# Replacements in a nanobody designed against Ribonuclease VapC

The target is Ribonuclease VapC from Actinomycetes: MNFLFDTNVIAELTTRTKPDERVLAWFHSTPRPSRYVSVITIGEIEAGVAATPDSLRQARYAQALADVRHEYRSRIAVIGEPEAITYVAMHRRLKAAGTNIDPADALIAATALANDWTVATRNAKHFERTGASVVNPWDHAA

The starting nanobody binder, numbered sequentially along its chain: DVQLQESGGGLVQAGGSLRLSCAASGSISSFFMVGWWRQAPGKEREFVARILSGVGAKLADSVKGRFTISIDSAENTLALQMNRLKPEDTAVYYCFAFDGDKYWGQGTQVTVSS

The predicted pose of the binder on its target:
Amino acid sequence: MNFLFDTNVIAELTTRTKPDERVLAWFHSTPRPSRYVSVITIGEIEAGVAATPDSLRQARYAQALADVRHEYRSRIAVIGEPEAITYVAMHRRLKAAGTNIDPADALIAATALANDWTVATRNAKHFERTGASVVNPWDHAA
Amino acid sequence: DVQLQESGGGLVQAGGSLRLSCAASGSISSFFMVGWWRQAPGKEREFVARILSGVGAKLADSVKGRFTISIDSAENTLALQMNRLKPEDTAVYYCFAFDGDKYWGQGTQVTVSS
Repeated sequence: MNFLFDTNVIAELTTRTKPDERVLAWFHSTPRPSRYVSVITIGEIEAGVAATPDSLRQARYAQALADVRHEYRSRIAVIGEPEAITYVAMHRRLKAAGTNIDPADALIAATALANDWTVATRNAKHFERTGASVVNPWDHAA
Repeated sequence: DVQLQESGGGLVQAGGSLRLSCAASGSISSFFMVGWWRQAPGKEREFVARILSGVGAKLADSVKGRFTISIDSAENTLALQMNRLKPEDTAVYYCFAFDGDKYWGQGTQVTVSS
């Protein structure tokens, strides 16, 4: 089973001095080759670094981003043609149903659908109308 | 509301074939996603194959070249053709449909003997 980590999972694992024990236990239960991050998550972290006003905190977040790029360098999920086609089909369905979804979440869900991966996220409800498989690491028994 | 009913499971020798069918109470072609998942004893439910409306079919790597997924619009059924079956394919197979809500069938047992 392959996992696509939402930004909140990556942030918990890389920017917290004391990550949630349930998230850590879940993370260590997953095989390293099964762990993917979206190119959207890379973009979100980059924007967060740029927006950080405190210079010491910005340096810490920039280091976290560098560590993510290194660790996931062969497991960064791009948005190519299959993901784009899936996004359009999914978004048309959600729009017709009157369901609002954040654009970043929509692209992450479409990536998971196109690849049959499970989205790992704190915000499982954001994804439940997309059809993507979802797991919340904060619900893991430690 | 929507009900899914699987059929076509059974016992088969390794190398054999089975065809699973899933009937839906509504139009099978109206769902955003239809597919098949399976669960072996003591394992998590795993993806086998699905069709996304406007996108097409995808199969798990473990079944590519052996399994085929299709919709029969005339019969209003989702089918899974399973060829060159292996003992590792032994599981309960579940039909799945999604239109904004998720629907699961009851499952049908597939047992592949060596």

All structures and outcomes here are computed predictions, and none comes from an experiment.

## V to T at position 55

Does V to T at position 55 do anything to binding? Yes, it is predicted to weaken it greatly. The binder's V55, in CDR2, rests against I85 on a target helix, and the variant has no reliable modelled pose. Threonine swaps a methyl for a hydroxyl at nearly the same size, so this spot probably needs a nonpolar group.

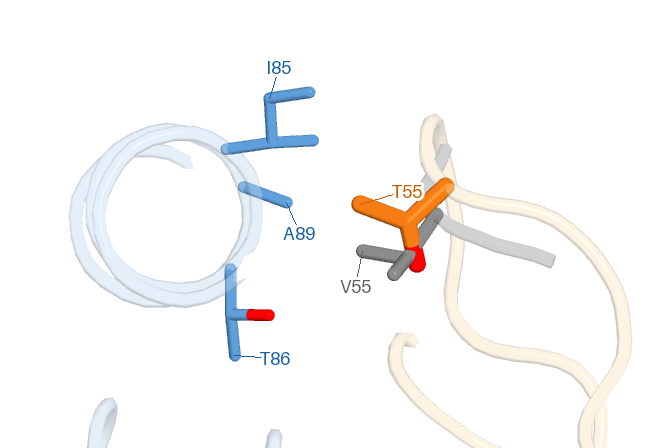
V to T at position 55 near the target's I85, T86 and A89, with the old side chain gray, the new one orange and target residues blue. Only one of the repeated predictions is pictured each time, with dashes for its possible hydrogen bonds; the description keeps to bonds found in a majority of the models.

## K to F at position 58

Does K to F at position 58 make this a weaker binder? Yes, the prediction is weaker. In CDR2, K58 lies against the target's A114, N115 and D116 and forms a salt bridge with D116. Phenylalanine touches only A114, which apparently cannot make up for the lost charge pair.

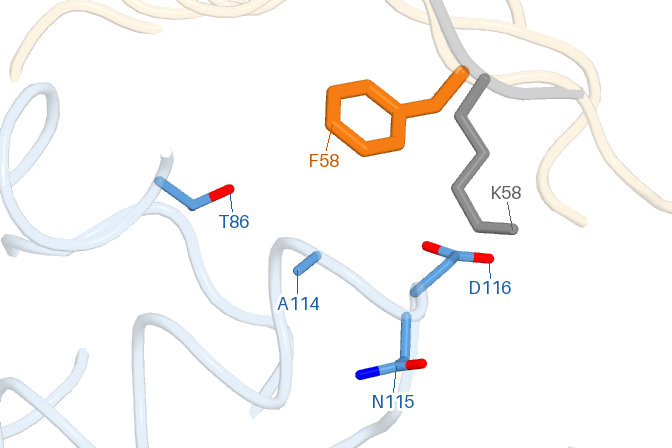
K to F at position 58, with the target's A114, N115 and D116.

## F to V at position 98

Is binding enhanced by F to V at position 98? No, predicted binding is sharply diminished. The ring of F98, in CDR3, covers the target's R129, T130 and G131, where a helix gives way to a loop. With valine, the binder cannot be placed with confidence, perhaps because the side chain is too small to span that surface.

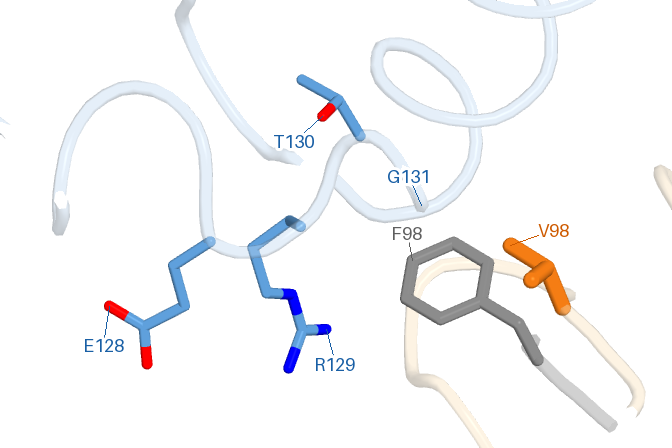
F to V at position 98, with the target's R129, T130 and G131.

## D to E at position 99

I need a binder at least as good as the best design so far. Does D to E at position 99 clear that bar? Yes, it is predicted to surpass it. D99, in CDR3, only grazes the target's R93, whereas E99 lies against it and forms a salt bridge. The extra methylene seems to bring the negative charge within reach. The binder's S53 also gains a hydrogen bond to R93, and E99 is carried forward.

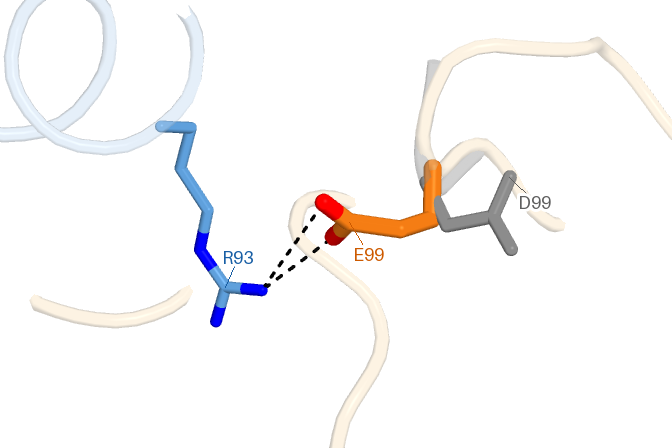
D to E at position 99, with the target's R93.

## F to N at position 32

If F to N at position 32 went into the binder, would the complex be more or less stable? Far less stable, by prediction. F32, in CDR1, sits against the target's A89, M90, R93 and L113, a largely nonpolar helical patch. The asparagine variant finds no dependable pose, probably because a small polar amide cannot cover this patch as the ring does.

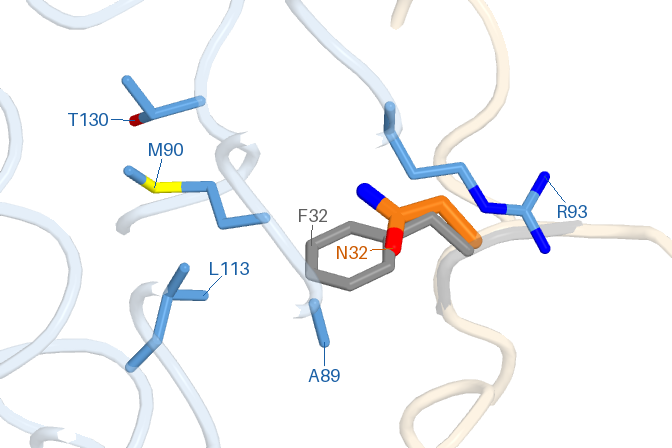
F to N at position 32, laid onto the earlier design's pose, with the target's A89, M90, R93 and L113.

## K to R at position 58

Suppose K to R at position 58 were introduced. What would happen to binding? Little change is predicted. In this design, either residue touches the target's N115 and D116 and forms a salt bridge with D116. Positive charge appears to be what counts, and the best design so far keeps K58.

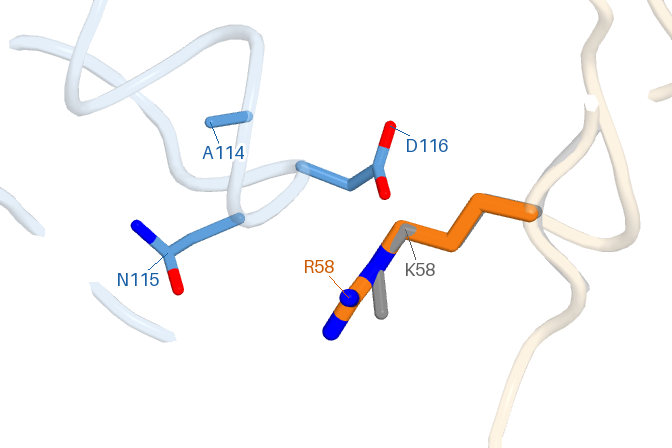
K to R at position 58, with the target's N115 and D116.

## M to R at position 33

Does M to R at position 33 affect binding at all? Yes, it is predicted to strengthen it greatly. M33, in CDR1, touches just the target's G131. Arginine lies against L113, forms a salt bridge with D116, and hydrogen bonds to S133 and the G131 backbone. Its long stem and charged tip seem well suited to this mix of nonpolar and polar partners.

The binder's R50 also gains contact with D116 and a hydrogen bond to the A114 backbone, and V55 reaches the target's T86. Although K58 stops resting on D116 and G100 loses its backbone hydrogen bond to the target's R129, R33 is carried forward.

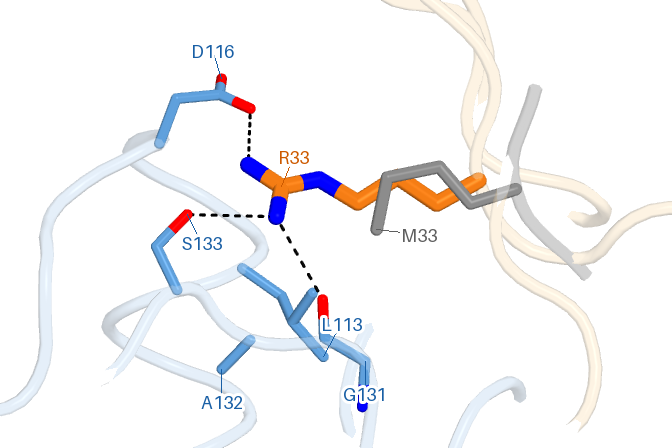
M to R at position 33, with the target's L113, D116, G131 and S133.

## F to L at position 32

Does F to L at position 32 make this a weaker binder? Yes, much weaker in the prediction. Leucine keeps the target's A89, M90 and R93 but misses L113. CDR2 picks up new contacts, yet the binder's R33 loses its hydrogen bonds to G131 and S133, and R50 loses its bond to the L113 backbone. Being nonpolar is apparently not enough without the ring's reach.

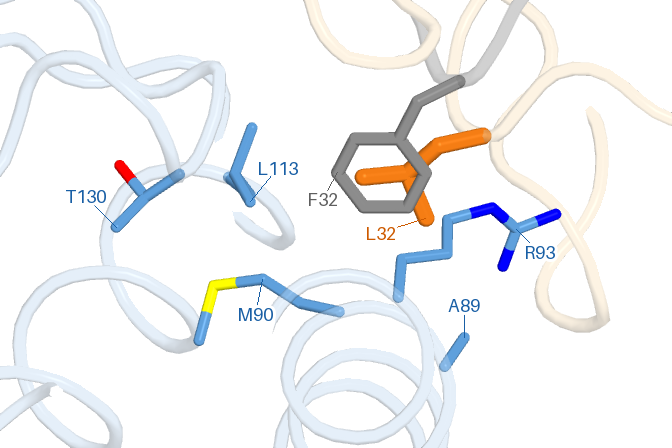
F to L at position 32, with the target's A89, M90, R93 and L113.

## R to N at position 50

Is binding enhanced by R to N at position 50? No, it is computed to be diminished. R50, in CDR2, forms a salt bridge with the target's D116 and hydrogen bonds to the backbone of L113 and A114. Short, neutral asparagine makes no lasting contact, and the binder's R33 loses its own bridge to D116. The two arginines may therefore work together.

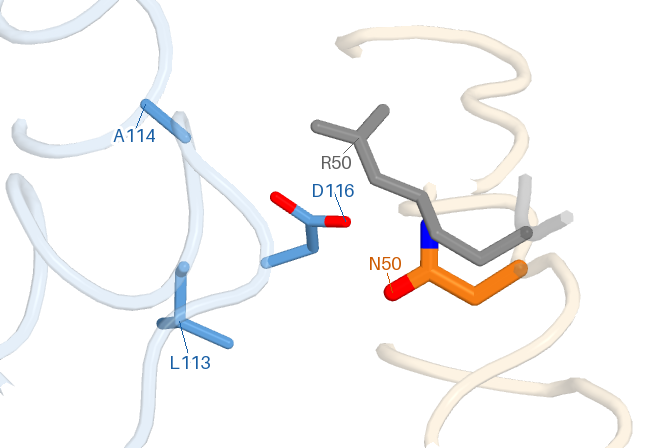
R to N at position 50, with the target's L113, A114 and D116.

## G to N at position 54

Does G to N at position 54 at least match the best design so far? No, its predicted binding falls far short. G54, in CDR2, brushes the target's I85, and asparagine brushes I85 and A89, which hardly explains the drop. Elsewhere, the binder's R33, R50 and S53 lose hydrogen bonds to S133, the L113 backbone and R93, respectively. Glycine may allow a loop shape or close approach that asparagine disturbs.

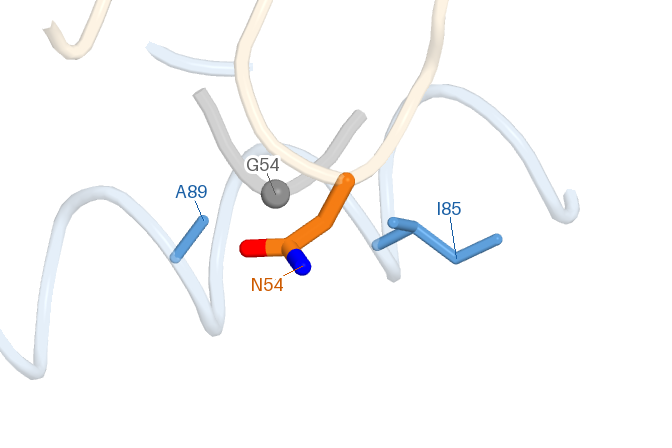
G to N at position 54, with the target's I85 and A89.

## V to E at position 55

With V to E at position 55, would the complex be more or less stable? Much less stable, as modelled. Valine touches the target's I85 and T86, while glutamate leaves both for P82. The binder's R33 and R50 also lose hydrogen bonds to S133 and the L113 backbone. As with threonine, a polar group seems unwelcome beside I85.

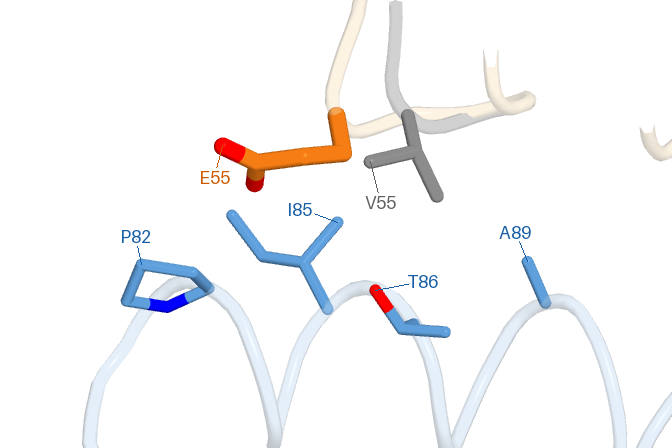
V to E at position 55, with the target's P82, I85 and T86.

## R to A at position 33

Suppose R to A at position 33 were introduced. What would happen to binding? It is expected to weaken severely. Alanine holds none of arginine's contacts with the target's L113, D116, G131 and S133, and makes no steady ones of its own. This supports the idea that the earlier gain comes from what arginine adds, rather than from removing methionine.

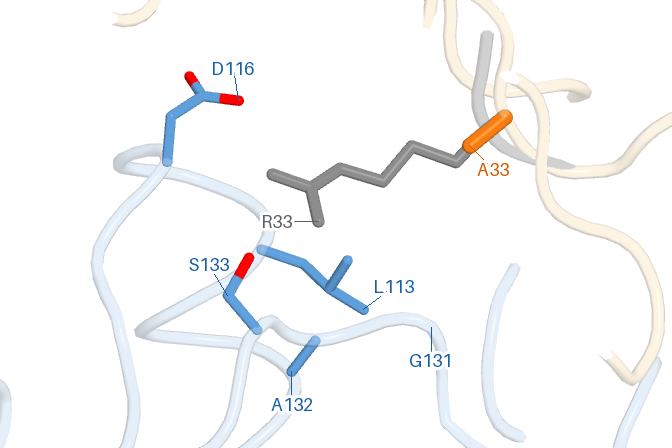
R to A at position 33, with the target's L113, D116, G131 and S133.

## K to R at position 58, alongside R33

Does K to R at position 58 do anything to binding now that the binder has R33? Yes, it is predicted to strengthen it. Arginine keeps lysine's contact with the target's N115 and its salt bridge with D116, and adds a hydrogen bond to the N115 backbone. That bond is absent from the earlier, neutral variant, so R33 may change how this side chain sits. R58 is carried forward.

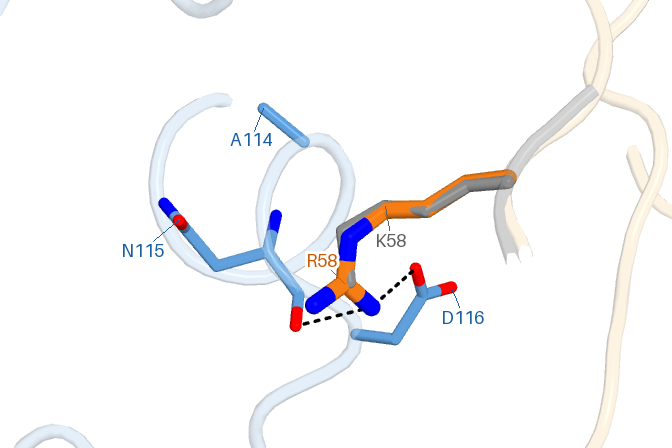
K to R at position 58, with the target's N115 and D116.

## S to N at position 53

Does S to N at position 53 make this a weaker binder? Yes, weaker by prediction. Both residues hydrogen bond from CDR2 to the target's R93, and asparagine also touches A89. However, the binder's V55 leaves I85 and T86, and L52 trades L113 for T86. The larger side chain probably nudges the loop off its nonpolar contacts.

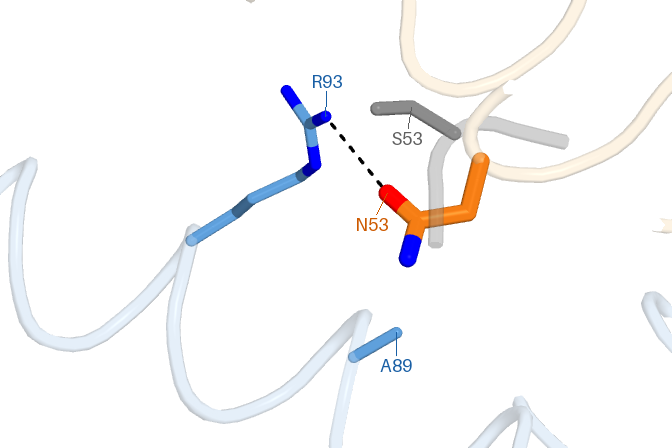
S to N at position 53, with the target's A89 and R93.

## V to M at position 55

Is binding enhanced by V to M at position 55? No, modelled binding is diminished. Methionine keeps the target's I85 but exchanges T86 for P82. The binder's R50 and L52 lose their hold on L113, and S53 loses its hydrogen bond to R93. Together with the threonine and glutamate variants, this suggests the site wants something both nonpolar and compact.

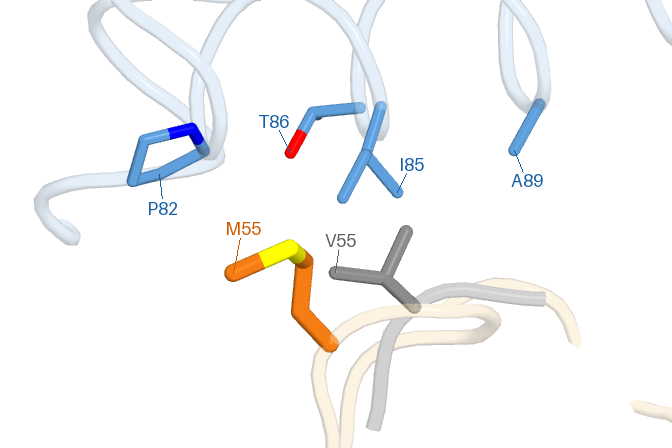
V to M at position 55, with the target's P82, I85 and T86.

## F to M at position 32

Does F to M at position 32 give a binder at least as good as the best design so far? No, it is predicted to fall far below. Methionine retains the target's M90 and R93 but loses A89 and L113. Despite new contacts elsewhere, the binder's R50 and L52 also let go of L113, and S53 of R93. Like asparagine and leucine, methionine seems unable to stand in for a broad, rigid ring.

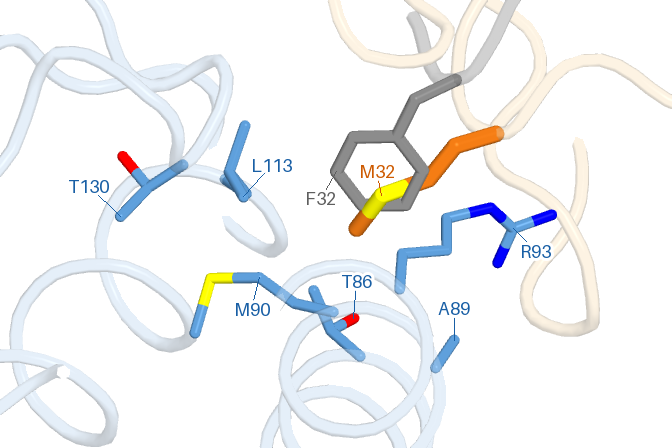
F to M at position 32, with the target's A89, M90, R93 and L113.

## What the predictions favor for this target

The best design overall combines D to E at position 99, M to R at position 33 and K to R at position 58. It has a confidently modelled interface and is predicted to bind far better than the start.

Its sequence: DVQLQESGGGLVQAGGSLRLSCAASGSISSFFRVGWWRQAPGKEREFVARILSGVGARLADSVKGRFTISIDSAENTLALQMNRLKPEDTAVYYCFAFEGDKYWGQGTQVTVSS

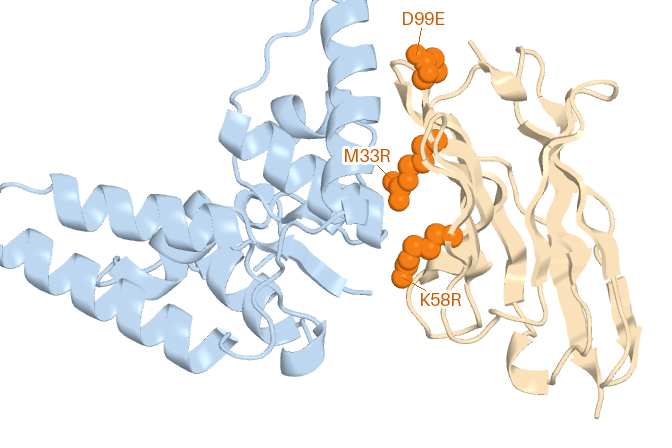
The final complex, with the target pale blue, the binder pale orange and the side chains that differ from the start as orange spheres.

The predictions favor long, positive side chains around the target's D116. Arginines at binder positions 33, 50 and 58 each pair with it and also hydrogen bond to the target's backbone. The target's R93 favors an acid with enough reach, E99, alongside a small hydrogen-bonding partner, S53.

They also favor two aromatic rings on the binder: F32 against the target's A89, M90, R93 and L113, and F98 across R129 to G131. Near the target's I85 and T86, the preference is for a compact CDR2 with G54 and nonpolar V55.

On these predictions, avoid smaller or more flexible substitutes for the rings, neutral residues at positions 33, 50 and 58, added bulk at 53 and 54, and polar or long side chains at 55.